Side-chain replacements in a minibinder against a DUF2750 protein

The target was a DUF2750 domain-containing protein from Alcaligenaceae.

Target sequence: MVTGQYISFIESVAQSKRVFTLMGEGESALSTSLHFLDEEGNEAPVLCVWSLEALASYHKKEGWKNFKLKVIPLEEFIENWCLGMFFDGVIVGVNFDQHMFGKEVTSLELAEDLIQQLEQNLINIEFKNFKDLEELKEYISSLNNN

Starting binder sequence: DSFFDEDYLGQAENIEELIEKFIRVLKKIFRSYEQGLITKKEMIEALEYAIEYFLDAFEKLLKQ

Modelled complex:
Amino acid sequence: MVTGQYISFIESVAQSKRVFTLMGEGESALSTSLHFLDEEGNEAPVLCVWSLEALASYHKKEGWKNFKLKVIPLEEFIENWCLGMFFDGVIVGVNFDQHMFGKEVTSLELAEDLIQQLEQNLINIEFKNFKDLEELKEYISSLNNN
Amino acid sequence: DSFFDEDYLGQAENIEELIEKFIRVLKKIFRSYEQGLITKKEMIEALEYAIEYFLDAFEKLLKQ
């Protein structure tokens, strides 16, 4: 179930503090969006991420057979990847299945959901570019309102 | 188990919207295959599910 896959990703990643994706030679694991369009009306690009190594590794096949597993620390994922994807107009594909379908979410919404889960679980995390979660939350809020 | 956002095609409020959503699903399936992200078998499976879900949603709208 797509909703269950998303909830599972949020809960698992907040606990493990790791996000899995695939990387080729200078290439990210990009797919195309079902739900989102870019400024020109074309399907937006989707970065594929998984909550578990095994889920990501299943996709090392066909065009991605030579891609390698990339493990992203949660703080880096939130403050570097999610913010960068927002500015680049890249959607996040969460725990896509064998048919490349699953929950699509904006990078800022995903960051907010992860932060909320960290707060609910009383998990401390240190960021490189932000003093604390409150400063990061204020920054994200400013991006959503403008 | 569902490979769609819970009821993506079923969320359509009219037939025009349903057809638009269905076309988007087909485009994603074909582009995934074209990019080499899914196998031919996986593409055929996804097409079968998409058609089944489309027909179910279409029937519901006609009964409204």
């Amino acid at each position: 179930m797509v909703t269950g896959q998303y909830i599972s990703f949020i809960e698992s990643v907040a606990q493990s503090k790791r996000v899995f994706t695939l990387m080729g030679e200078g290439e990210s694991a990009l797919s195309t969006s079902l739900h989102f369009l870019d400024e020109e009306g074309n399907e937006a690009p989707v970065l594929c991420v998984w909550s578990l190594e095994a889920l990501a590794s299943y996709h090392k096949k066909e065009g991605w057979k030579n891609f390698k597993l990339k493990v992203i620390p949660l703080e880096e994922f939130i403050e570097n990847w999610c913010l960068g994807m927002f500015f680049d107009g890249v959607i996040v594909g969460v725990n896509f299945d064998q048919h490349m379908f699953g929950k699509e979410v904006t990078s800022l919404e995903l960051a907010e959901d992860l932060i909320q889960q960290l707060e609910q679980n009383l998990i401390n995390i240190e960021f490189k570019n932000f003093k604390d979660l409150e400063e990061l939350k204020e920054y994200i809020s400013s991006l959503n309102n403008n | 188990d569902s490979f769609f956002d819970e009821d993506y095609l079923g969320q359509a409020e009219n037939i025009e919207e349903l057809i638009e959503k269905f076309i988007r699903v087909l485009k994603k399936i074909f582009r995934s295959y074209e990019q080499g992200l899914i196998t031919k078998k996986e593409m055929i499976e996804a097409l079968e599910y998409a058609i089944e879900y489309f027909l179910d949603a279409f029937e519901k709208l006609l009964k409204q």

Every structure and binding outcome here was computed, and nothing was measured.

The first trial, S2I/R31K, left predicted binding about the same. In a loop of the binder, S2 and I2 both only grazed the target near its N-terminus. On helix 2, K31 kept the salt bridge that R31 had made with target E43, so either positive side chain appeared to serve.

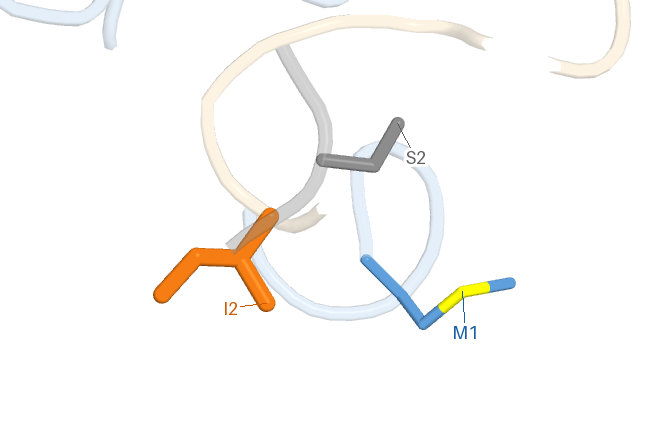
S2I near target M1, with the old side chain in gray, the new one in orange and target residues in blue. Here and below, any dashes link polar atoms that lie close in one sampled model; the description keeps to bonds found in a majority of the models.

E6Q/R24F was predicted to diminish binding sharply. In helix 1, Q6 lost the faint contact of E6 with target M1. On helix 2, F24 lay against target L34 and H35, which R24 had only brushed. Binder Y8 lost its packing there, and binder K28 its hydrogen bond to the target T32 backbone. The new ring may have displaced useful contacts, although others formed.

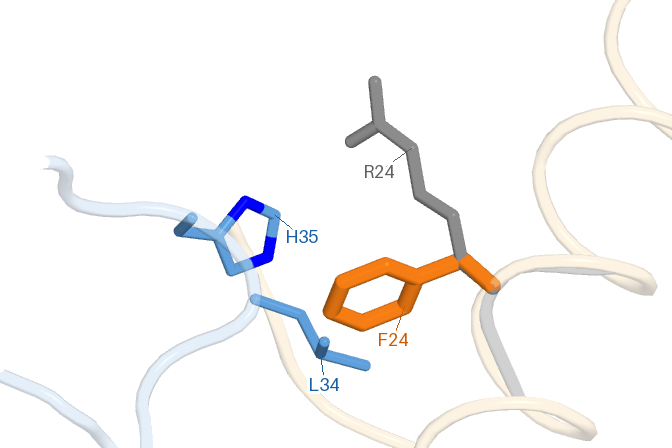
R24F with target L34 and H35, the old binder overlaid on the new pose.

With F3P/Y8F, both in helix 1, the ranking hardly moved. P3 rested on target H99, whereas F3 had rested on target F101. F8 packed against target L34 and H35 as Y8 had, suggesting that the tyrosine hydroxyl was dispensable.

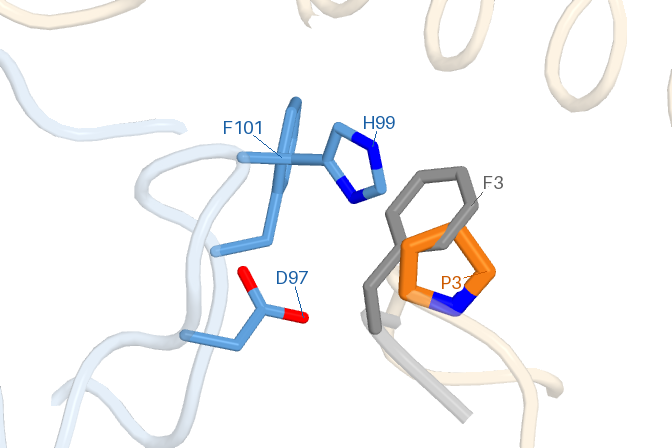
F3P with target D97, H99 and F101.

Y8F/Y49R also ranked about level with the starting design. The ring at position 8 again held its place, and on helix 3, R49 made only the same glancing contact with target H99 as Y49. The starting design remained the best design so far.

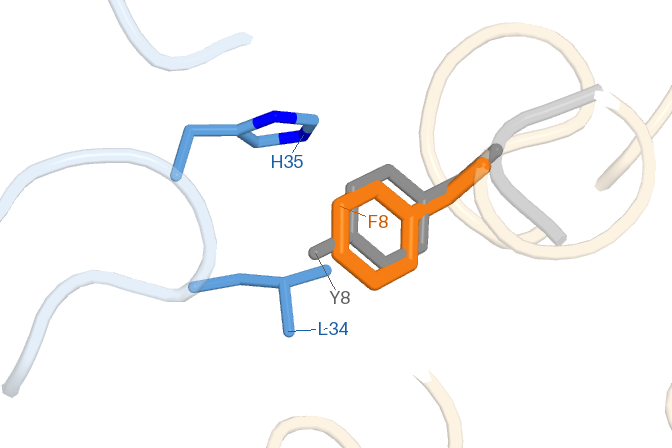
Y8F with target L34 and H35.

I38K/E42L ranked far lower and gave no reliable model of the complex. I38, in the loop before helix 3, had packed against target H99 and M100. On that helix, E42 had hydrogen-bonded to target Y58 and formed a salt bridge with target K61. Putting charge into a nonpolar contact and removing it from a polar one could each have done harm.

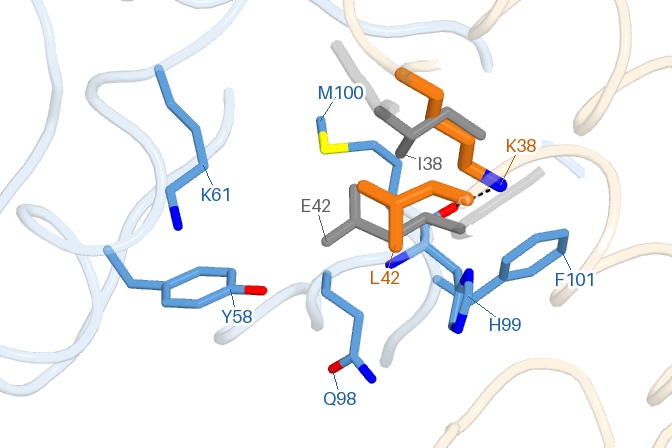
I38K/E42L with target Y58, K61, H99 and M100.

S2E/I38M was predicted to diminish binding. E2 only skimmed target M1. M38 still reached target H99 but no longer M100, and binder E42 lost its packing on H99. Flexible methionine may have fitted less well than branched isoleucine, though the pair's effects could not be separated.

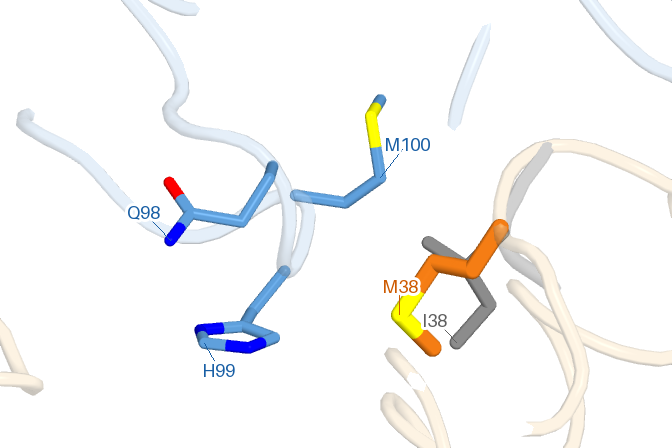
I38M with target Q98, H99 and M100.

For E6Y/K28I, the ranking fell steeply, and no dependable binding arrangement emerged. E6 had been peripheral, but K28 on helix 2 had hydrogen-bonded to target S31 and the backbones of target T32 and M100, while lying against target L34 and F101. Lysine offers both a nonpolar stem and a hydrogen-bonding tip. Isoleucine lacks that tip, a plausible but unisolated cause.

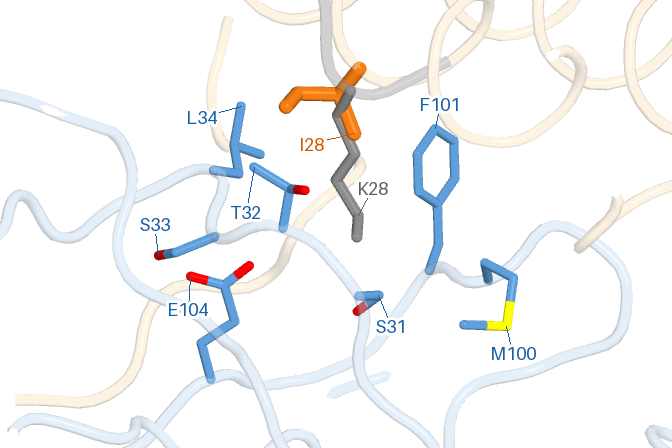
K28I with target S31, T32, L34, M100 and F101.

E6T/E45L ranked far lower too. T6 had no lasting target contact. On helix 3, L45 kept the packing of E45 against target H99 but could not keep its hydrogen bond. That loss may have mattered, yet every pair that replaced E6 fared very poorly, so a role for E6 beyond its contacts remained possible.

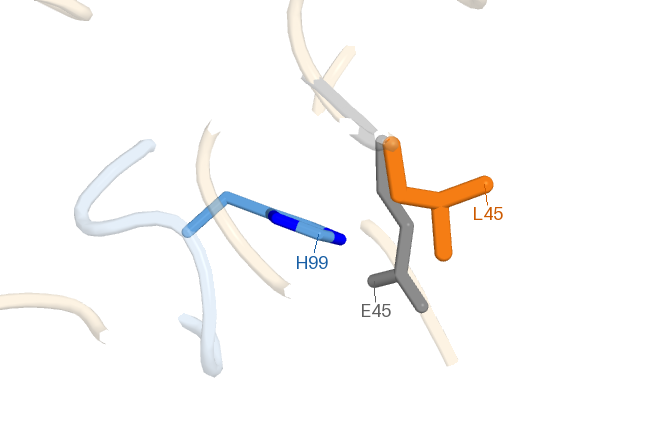
E45L with target H99.

D5M/Y49L was predicted to boost binding and became the best design so far. In helix 1, D5 had scarcely reached target V2, whereas M5 packed against target F101, an aromatic surface suited to a nonpolar side chain. Binder F4 gained contacts with target V2, Q5 and G102, while binder F3 left F101. L49, like Y49, only grazed target H99. Both replacements were carried forward.

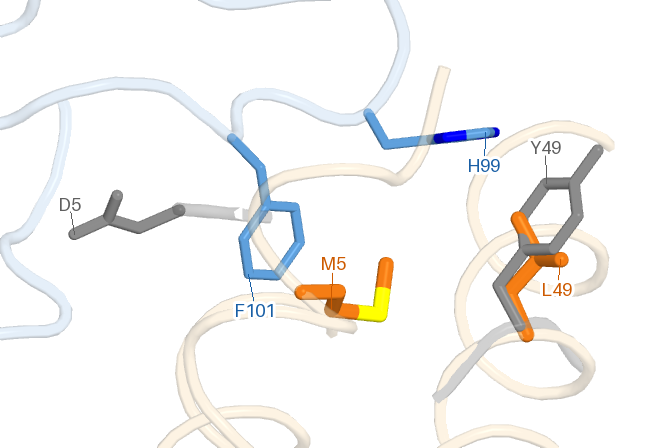
D5M/Y49L with target H99 and F101, the old binder overlaid on the new pose.

Against this new baseline, F4L/S32T ranked far lower. In helix 1, F4 had spanned target V2, Q5, F101, G102 and K103, but L4 retained only F101 and G102. On helix 2, the new threonine packed against target M100, which the serine had merely brushed, while binder K28 lost its hydrogen bond to target S31. Either replacement could have been responsible.

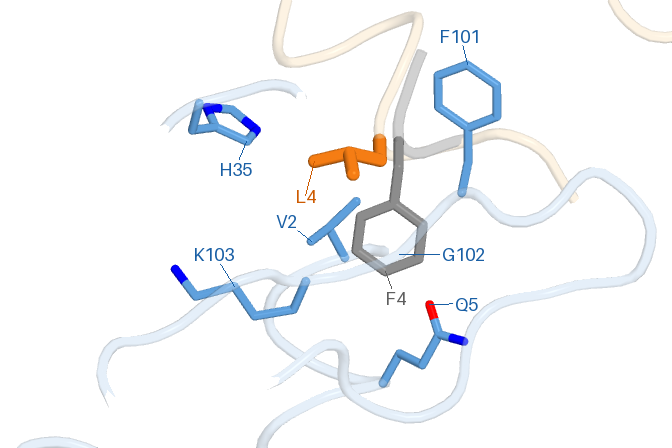
F4L with target V2, Q5, F101, G102 and K103.

F4I/I38Y was predicted to diminish binding greatly. I4 packed only against target G102. Y38 kept the contacts of I38 with target H99 and M100 and added a hydrogen bond to the H99 backbone, but binder L37 lost its packing on target S31, and binder E42 on H99. The bulkier ring may have disturbed its neighbors.

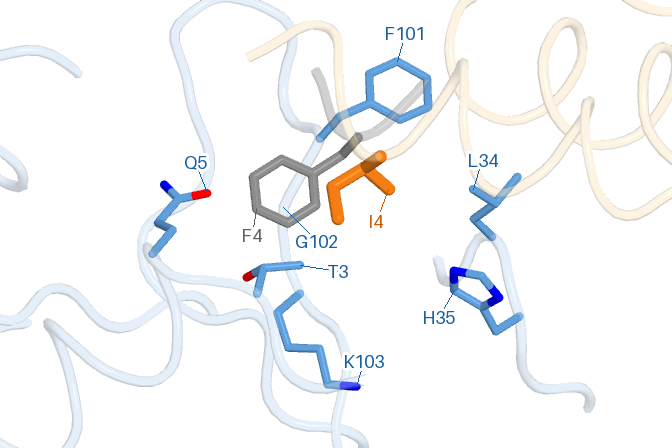
F4I with target Q5, F101, G102 and K103.

R24Q/E45H ranked lower. Q24 stayed on the fringe of the interface, and H45 both hydrogen-bonded to and packed against target H99, as E45 had. These direct contacts did not explain the drop, but elsewhere binder K28 lost its bond to target S31, and binder F4 and E42 lost some packing.

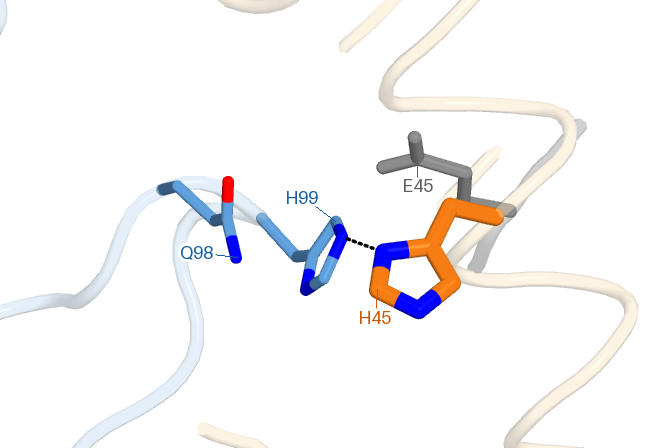
E45H with target Q98 and H99.

M5D/L61F was predicted to diminish binding. The restored aspartate lay against target M1 instead of F101, and binder F4 lost the contacts it had gained alongside M5. Neither side chain at position 61, on helix 3, steadily touched the target. Since L49 remained, this pointed to M5 as the likelier source of the earlier gain.

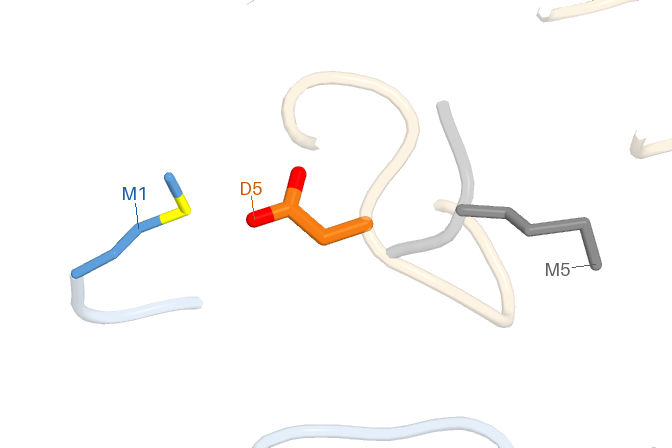
M5D with target M1, the old binder overlaid on the new pose.

F3L/K27H made little difference to predicted binding. L3 took over the contact of F3 with target M1, and on helix 2, H27 only skirted target E43, as K27 had. Neither position appeared demanding.

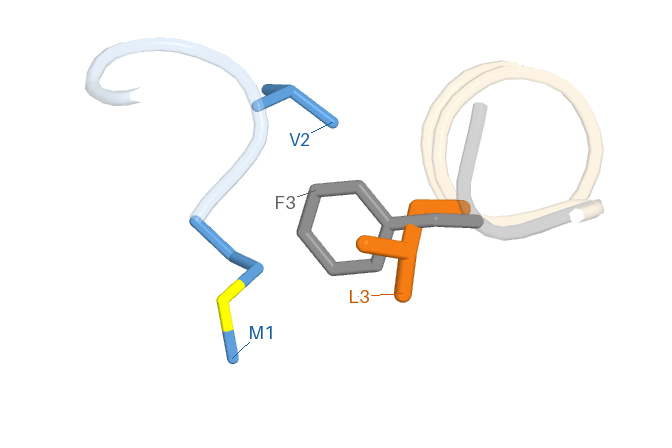
F3L with target M1 and V2.

F3P/F4A ranked higher and became the best design so far. P3 gave up the packing on target M1 and just brushed target V2 and Q5. A4 kept only target F101 and G102, while binder S2 gained a hydrogen bond to target D97. Leucine at position 4 had kept the same partners in a much poorer design, so packing alone did not explain the result. Proline suits the start of a helix, and together with small alanine it may have let the binder's N-terminus settle differently.

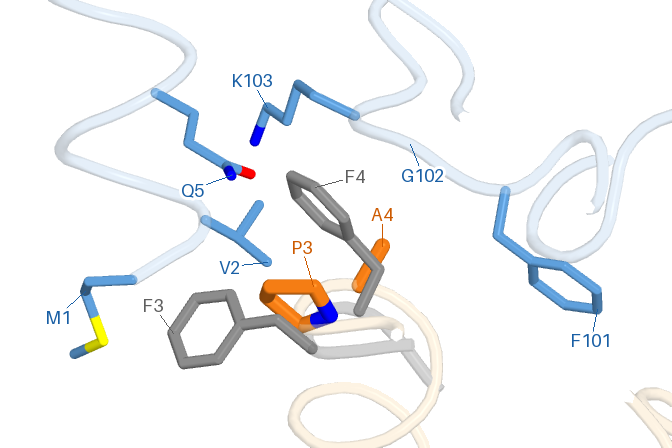
F3P/F4A with target M1, V2, Q5, F101 and G102.

D7S/R31K left the ranking essentially unchanged and was not kept. In helix 1, S7 only grazed target V2, where D7 had packed, and K31 again preserved the salt bridge to target E43.

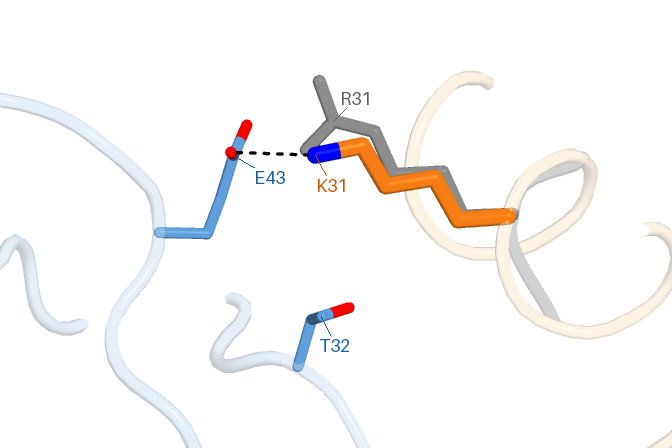
R31K with target T32 and E43.

The best design overall carried F3P/F4A/D5M/Y49L. It ranked far higher than the starting design, and its interface was predicted with confidence.

Final binder sequence: DSPAMEDYLGQAENIEELIEKFIRVLKKIFRSYEQGLITKKEMIEALELAIEYFLDAFEKLLKQ

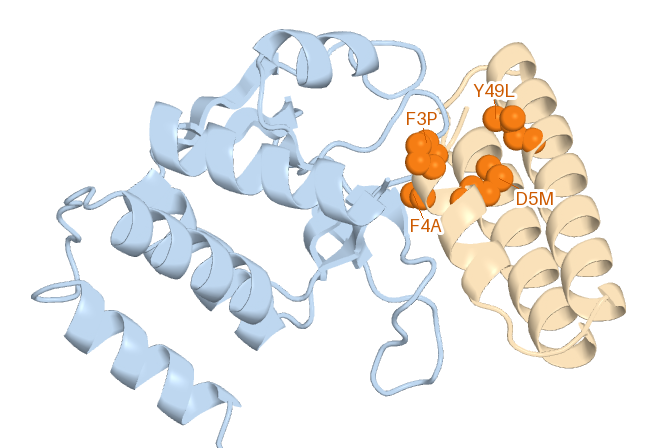
The final complex, with the target in pale blue, the binder in pale orange and side chains that differ from the start as orange spheres.

The predictions favored nonpolar cover for target F101, supplied by binder A4, M5, V25 and I29, with P3 preceding A4 and binder S2 hydrogen-bonding to target D97. They favored an aromatic ring at binder position 8 against target L34 and H35, lysine at 28 to reach target S31 and the nearby backbone, and either arginine or lysine at 31 opposite target E43. In the binder's loop, G36 bonded backbone to backbone with target G63, while the aliphatic L37 and I38 covered target M100. Helix 3 was best served by glutamates, E42 facing target Y58 and K61, and E45 facing target H99.

Because replacements came in pairs, the warnings are tentative. The predictions argued against nonpolar residues at binder positions 28, 42 and 45, histidine at 45, aspartate at 5, leucine or isoleucine at 4, and replacing E6, R24 or I38. Above all, they favored adding nonpolar contact near target F101 while leaving the central hydrogen bonds and salt bridges intact.